Designing a nanobody against a Phascolarctobacterium phage protein

The chemical problem at this site was its mixed character. Hydrophobic and aromatic side chains lay along a set of strands, while the neighboring loops carried several acidic groups, so a binder had to cover greasy surface and accommodate charge close by. The target was a phage protein from Phascolarctobacterium, possibly a single domain of it. Nothing was tested at the bench, and all structures and binding effects here were computed.

Target sequence: MAGLAKEFEQLGCWESATEEENIVIYGMDFEDEKVFIVFTDDMGKTPVDAKASLVAACYSEDDCFYWGKELENFAAWQHMCNEYKPGSSALLHALEVYELPKNKTK

Starting nanobody: QVQLAESGGGLVQPGGSLRLSCSASGGLDGIYEVGWYRQAPGKQRELVASIDLIFPSNTNYADSVKGRFTISRDNVEKRVYLEMNNLKPEDTAVYYCNARRLSDDYWGQGTQVTVSS

Numbering ran sequentially along each chain, without an antibody scheme. In the starting model, the nanobody's CDR1 reached the target's Met43, Lys45 and Phe65. CDR2 covered the target's Ile25, Phe36, Val38 and Tyr59 and hydrogen-bonded to Glu19 and Asp63, while CDR3 followed the target strand around Gly68. Every replacement below was made in the nanobody.

Trial 1, Asp52Tyr in CDR2, was predicted to diminish binding greatly. Asp52 had rested against the target's Tyr59 and hydrogen-bonded to it, whereas the variant could not be placed reliably. A bulky ring was probably a poor substitute for that short hydrogen-bond acceptor.

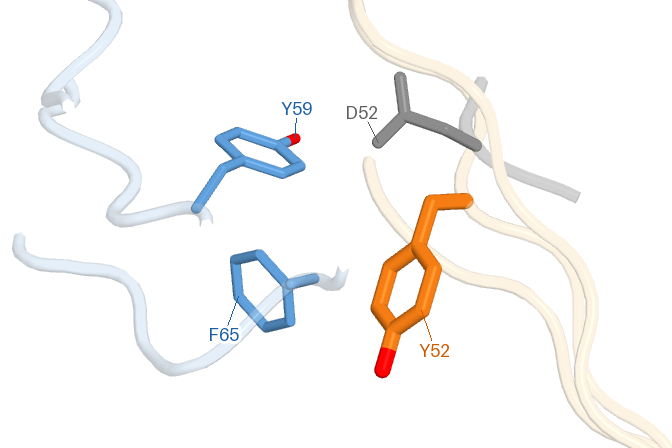
Asp52Tyr near target Tyr59 and Phe65, with the old side chain in gray, the new one in orange and target residues in blue. The close-ups each come from a single predicted structure, whose polar contacts are dashed; some don't hold up in repeat predictions, and the text doesn't count them.

Trial 2, Tyr32Asn in CDR1, gave a large predicted gain and became the best design so far. Tyr32 had hydrogen-bonded to the target's Thr40 and touched Val55, Ala57 and Phe65; asparagine kept only Phe65. Other contacts also disappeared, including the backbone hydrogen bond from binder Leu102 to target Gly68. These losses did not explain the gain, though the tyrosine may have been too large to sit comfortably.

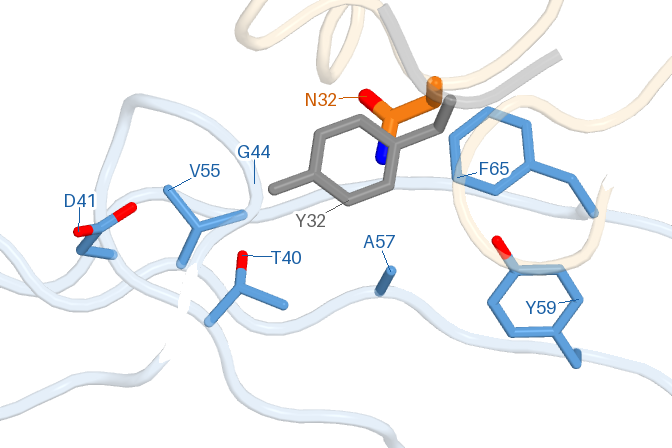
Tyr32Asn among target Thr40, Val55, Ala57 and Phe65.

In trial 3, Gly30Thr in CDR1 and Ser57His in CDR2 sent predicted affinity sharply down. Gly30 had made a backbone hydrogen bond with the target's Met43, and Ser57 had hydrogen-bonded to Glu19. No dependable complex emerged, and either enlargement could have been responsible.

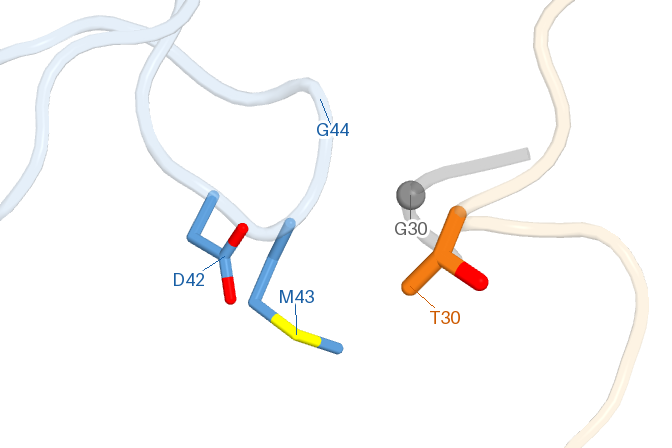
Gly30Thr beside target Asp42, Met43 and Gly44.

Trial 4 paired Gly30Asn with Leu102Ile in CDR3, for a large predicted loss. Leu102 had lain against the target's Val55, Gly68 and Lys69. Isoleucine preserved its greasy character, while asparagine added a side chain beside the backbone link to target Met43. With the variant's placement uncertain, the effects could not be separated.

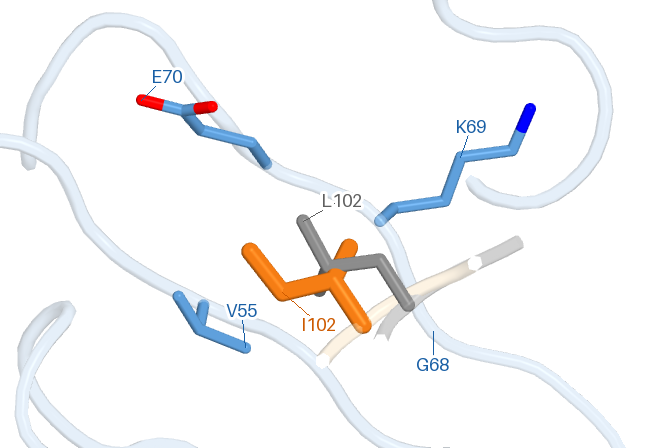
Leu102Ile beside target Val55, Gly68, Lys69 and Glu70.

Gly30Val and Arg100Phe, in trial 5, were predicted to destabilize the complex severely. Arg100 in CDR3 had leaned on the target's Phe65 and hydrogen-bonded to the backbone of Tyr66, a bond that a phenyl ring could not supply. Valine also added bulk near target Met43. The model found no convincing arrangement.

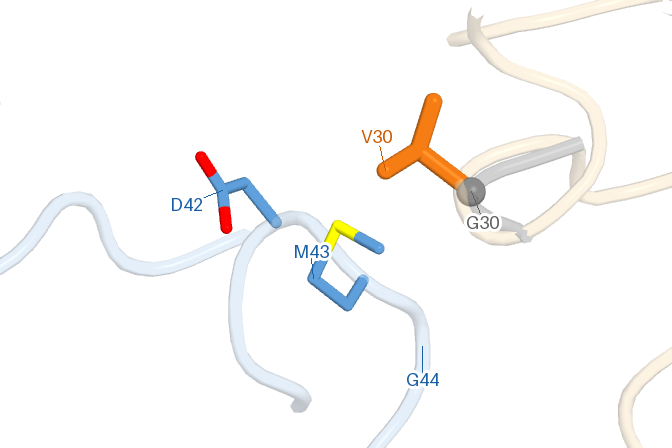
Gly30Val next to target Asp42, Met43 and Gly44.

Trial 6 made Ser57Tyr alone, and predicted affinity fell steeply. Tyrosine touched the target's Thr18 and Glu19 but gave up serine's hydrogen bonding to Glu19. Binder Asp52 also lost its hold on target Tyr59, which instead met Pro56 and the backbone of Phe55. The large ring seemed to have displaced CDR2.

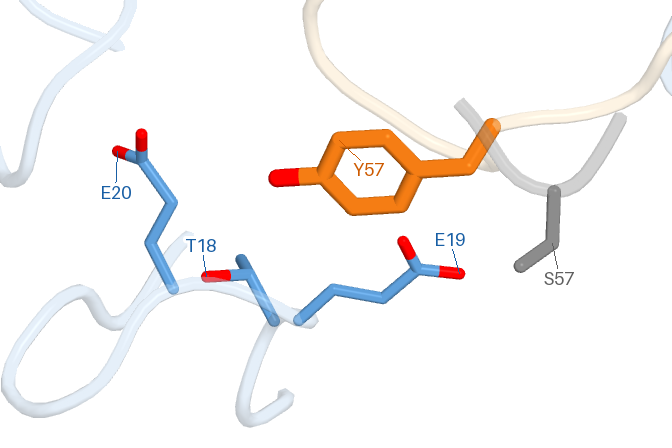
Ser57Tyr near target Thr18, Glu19 and Glu20, with the old binder laid onto the new pose.

Trial 7 combined Asp29Phe, Asn32Ile, Asp52Gly and Arg100Ile, producing a large predicted loss. Polar side chains gave way to nonpolar residues, removing the groups behind binder Asp29's salt bridge with target Lys45 and the hydrogen bonds to target Tyr59 and Tyr66. No trustworthy structure resulted, and no single replacement could be blamed.

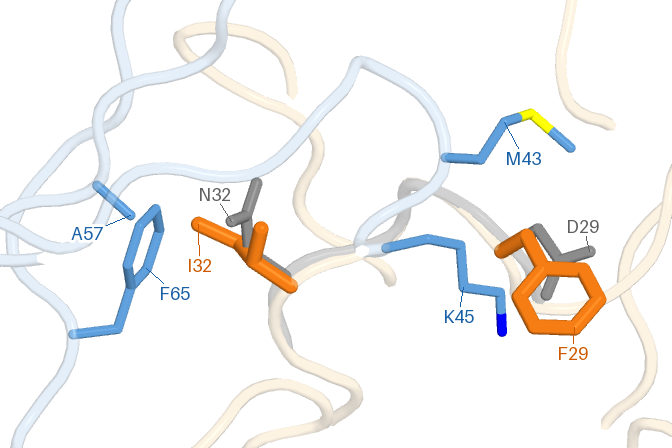
Asp29Phe and Asn32Ile near target Met43, Lys45, Ala57 and Phe65, with the variant laid onto the earlier design's pose.

Gly30Phe, on its own in trial 8, was predicted to diminish binding drastically. The modelled complex became unreliable with only this glycine changed. Its close backbone approach to the target's Met43 may have left no room for a side chain, or required a bend that glycine adopts most easily.

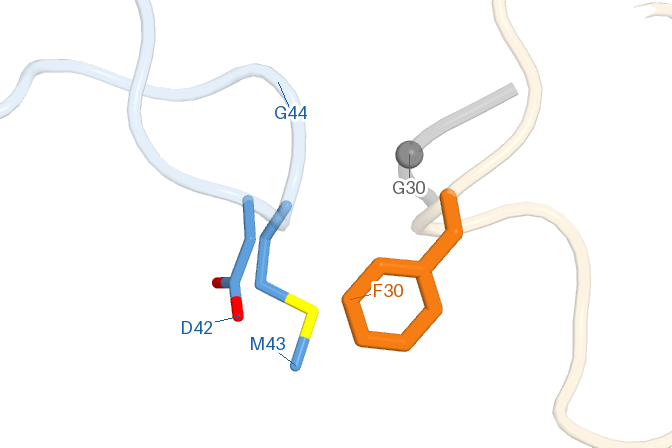
Gly30Phe alongside target Asp42, Met43 and Gly44.

In trial 9, Gly30Ala, Phe55Leu, Ser57Gly and Arg100Gln together brought a steep predicted loss. Phe55 in CDR2 had covered the target's Ile25, Phe36, Val38 and Tyr59, a patch well suited to an aromatic ring. Leucine offered less surface, and glycine at 57 had no hydroxyl for target Glu19. The variant's position was unresolved, as was each replacement's share of the loss.

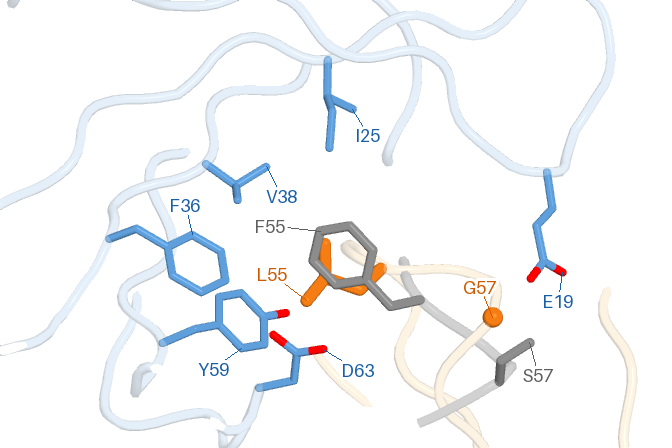
Phe55Leu and Ser57Gly with target Glu19, Ile25, Phe36, Val38, Tyr59 and Asp63.

Trial 10 introduced Asp29Lys, Ile54Tyr, Phe55Leu and Asn58Ser, and predicted affinity dropped heavily. Lysine put a positive charge where aspartate had paired with the target's Lys45. In CDR2, Ile54 had only grazed the target's strands, and Asn58 had hydrogen-bonded to the backbone of target Asp63. Charge repulsion was one plausible cause, but there was no credible structure to check.

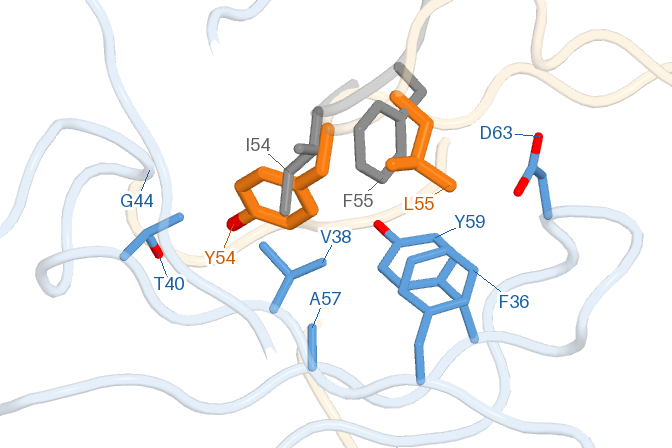
Phe55Leu and Ile54Tyr near target Phe36, Val38, Thr40 and Tyr59, with the variant laid onto the earlier design's pose.

Trial 11, Arg100Asp, was predicted to destabilize the complex greatly. Arginine's long chain had reached the target's Phe65 and donated a hydrogen bond to the Tyr66 backbone. Aspartate was short, could not donate that bond and brought negative charge toward an acidic target, any of which might explain why the variant found no clear seat.

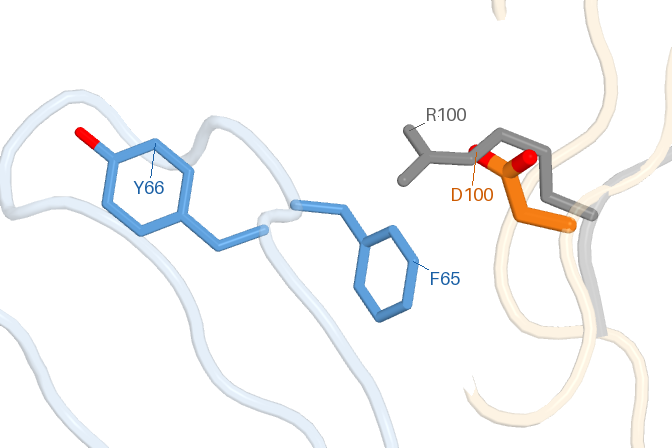
Arg100Asp beside target Phe65 and Tyr66.

Asn32Val, Ile54Phe, Ser57Asp and Ser103Ile made up trial 12, a large predicted loss. Binder Asn32 had touched target Phe65, while Ile54 and CDR3's Ser103 had made only glancing contacts. Aspartate at 57 would have faced the like charge of target Glu19, although the uncertain structure left that explanation untested.

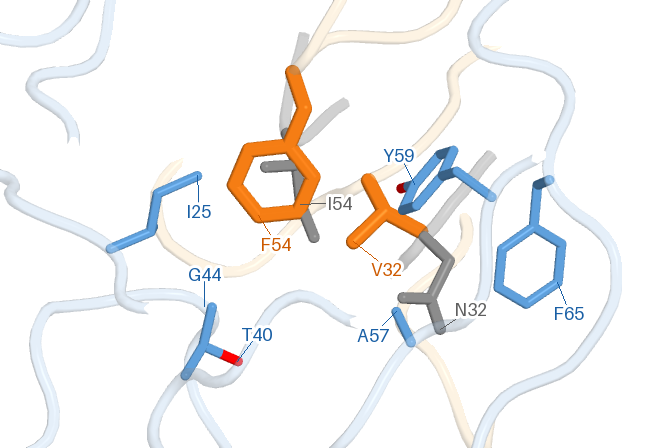
Ile54Phe and Asn32Val near target Ile25, Thr40, Ala57, Tyr59 and Phe65.

With Leu102Thr in trial 13, predicted affinity fell a long way. Threonine still touched the target's Gly68 and Lys69 but no longer reached Val55. The position appeared to prefer a larger, fully hydrophobic side chain. The best design so far still carried Tyr32Asn alone.

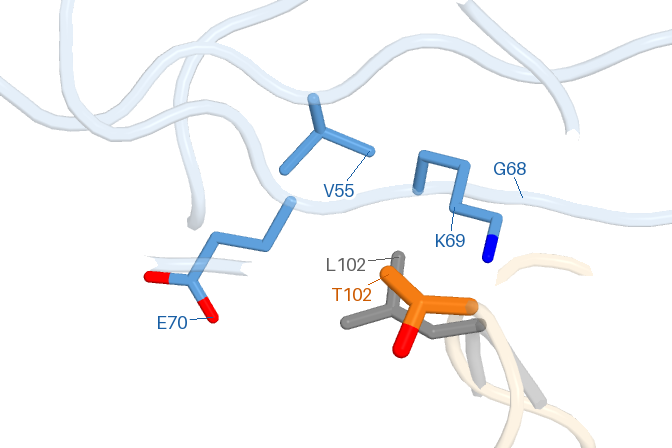
Leu102Thr beside target Val55, Gly68, Lys69 and Glu70.

Trial 14 joined Asn58Ser with Leu102Ile and was predicted to boost binding, making it the best design so far. Serine kept the hydrogen bond to the backbone of target Asp63. Isoleucine retained leucine's contacts, added target Glu70 and restored the backbone bond with Gly68. Binder Phe55 also reached target Asp63, and binder Arg101 bonded to the backbone of target Asp42. Neither replacement could take sole credit, but their success here suggested that their companions had caused the losses in trials 4 and 10.

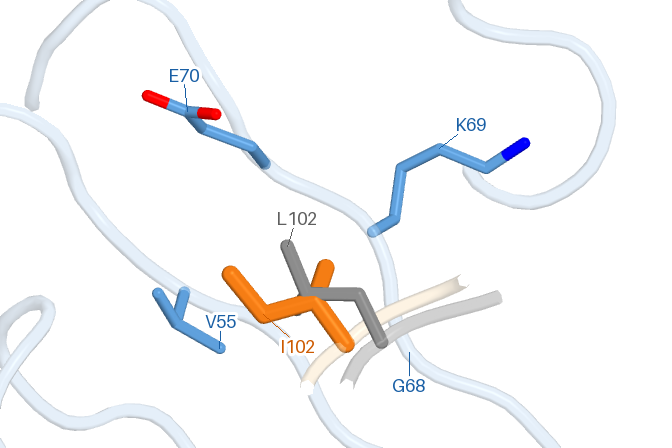
Leu102Ile with target Val55, Gly68, Lys69 and Glu70.

Trial 15, Ser58Val, gave a predicted loss. Valine stayed against the target's Asp63 but lacked a hydroxyl to bond with its backbone, and binder Phe55 lost touch with Asp63 too. A small polar group apparently suited this spot better than a small greasy one.

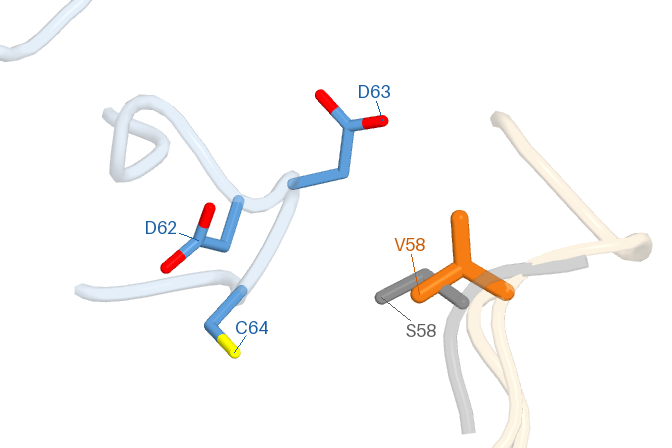
Ser58Val near target Asp62, Asp63 and Cys64.

Arg100Leu, in trial 16, was predicted to diminish binding. Leucine preserved the contact with the target's Phe65 but dropped arginine's hydrogen bonds to the backbone of Phe65 and Tyr66. Alongside the aspartate result, this suggested that both the long hydrocarbon stem and the positively charged tip were useful.

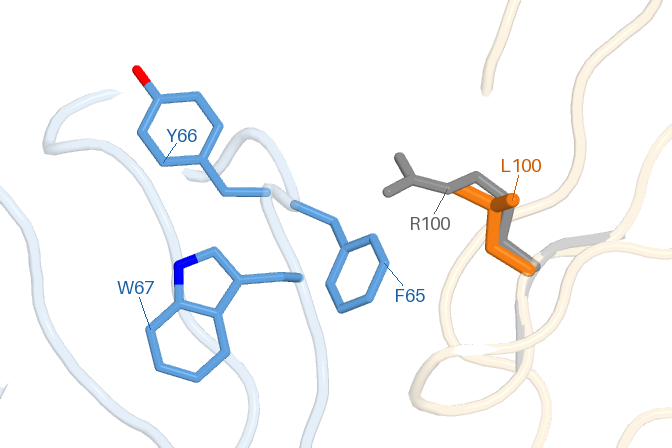
Arg100Leu near target Phe65, Tyr66 and Trp67.

In trial 17, Ser58Arg caused a large fall in predicted affinity. Arginine formed a salt bridge with the target's Asp63 and touched Phe36, but the hydrogen bond to the Asp63 backbone vanished, as did binder Phe55's contact there. An exposed charge pair evidently could not make up for a short side chain's close fit.

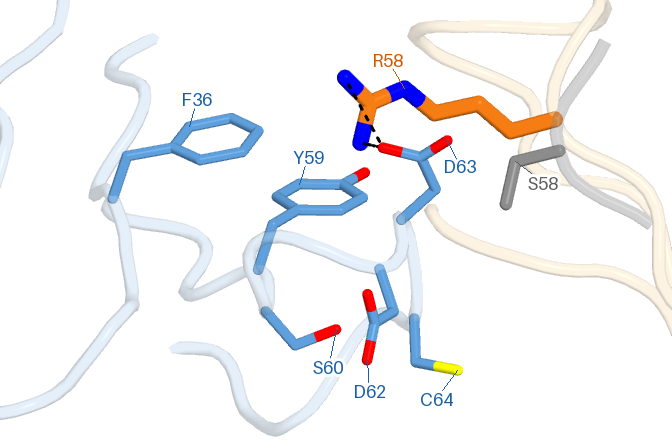
Ser58Arg among target Phe36, Tyr59, Asp62 and Asp63.

Trial 18 combined Asp52Thr, Phe55Trp, Ser58Asn and Ser103Gln, and was predicted to destabilize the complex badly. It removed the carboxylate facing target Tyr59 and enlarged the ring on the hydrophobic patch. Asparagine at 58 had been accommodated before, and Ser103 had merely brushed target Gly68, so the first two replacements were likelier suspects. The model gave no firm placement to settle it.

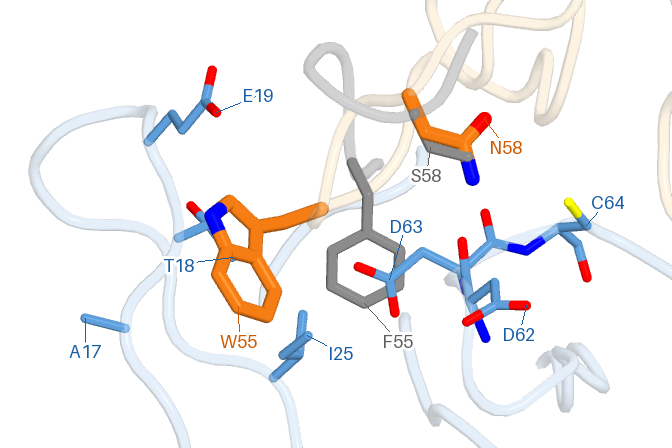
Phe55Trp and Ser58Asn near target Glu19, Ile25 and Asp63, with the variant laid onto the earlier design's pose.

Trial 19 made Asn32His, Glu33Val, Leu53Met and Ile102Leu, and predicted affinity rose, so all were kept. Histidine maintained contact with the target's Phe65, and valine settled against that ring, which glutamate had only skimmed. Met53, like leucine before it, made no lasting target contact. Leu102 touched target Gly68 and Lys69 but lost Val55, Glu70 and the backbone bond. Binder Arg101 released target Asp42, and framework Lys78 came near the like-charged target Lys45. Better coverage of Phe65 may have outweighed these costs, but no replacement was tested alone.

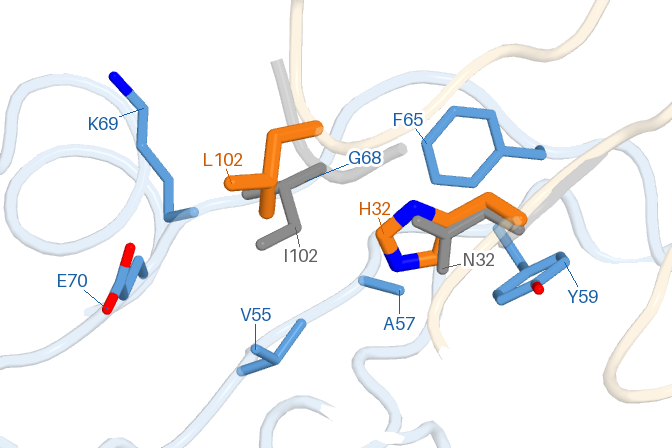
Ile102Leu and Asn32His with target Val55, Phe65, Gly68, Lys69 and Glu70.

That design was the best overall, with a confidently modelled interface and a large predicted gain over the start. It carried Tyr32His, Glu33Val, Leu53Met and Asn58Ser.

Final nanobody: QVQLAESGGGLVQPGGSLRLSCSASGGLDGIHVVGWYRQAPGKQRELVASIDMIFPSSTNYADSVKGRFTISRDNVEKRVYLEMNNLKPEDTAVYYCNARRLSDDYWGQGTQVTVSS

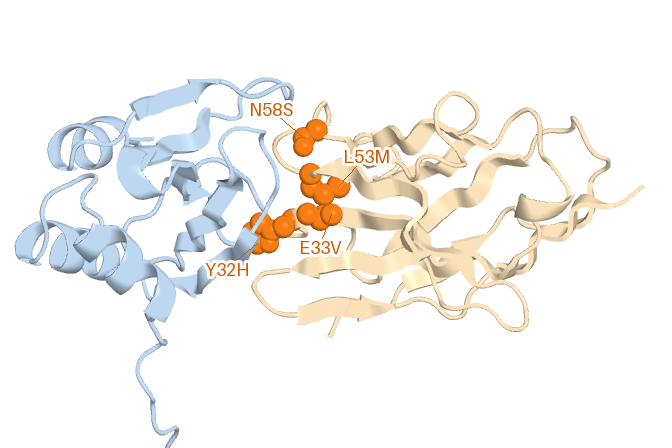
The whole final complex, with the target in pale blue, the binder in pale orange and side chains that differ from the start as orange spheres.

The predictions favored a binder that covered the target's exposed rings and met its loops with compact polar groups. Binder Phe55 occupied the patch at target Ile25, Phe36 and Val38, although its replacements were never tested singly. Around target Phe65, the favored arrangement was asparagine or histidine instead of tyrosine at binder position 32, arginine at 100 and, less certainly, valine at 33. Beside target Gly68 and Lys69, position 102 favored leucine or isoleucine over threonine.

At the polar contacts, the predictions favored binder Gly30 against the backbone of target Met43, Asp52 at Tyr59, Ser57 at Glu19, and a small hydrogen-bond donor such as Ser58 at the Asp63 backbone. Binder Asp29 kept its salt bridge with target Lys45, though its value was never isolated. The things to avoid were bulky side chains at binder positions 30, 52, 57 and 58, a greasy group at 58, and an acid at 100. Additional contacts, even a salt bridge, did not by themselves bring a predicted gain.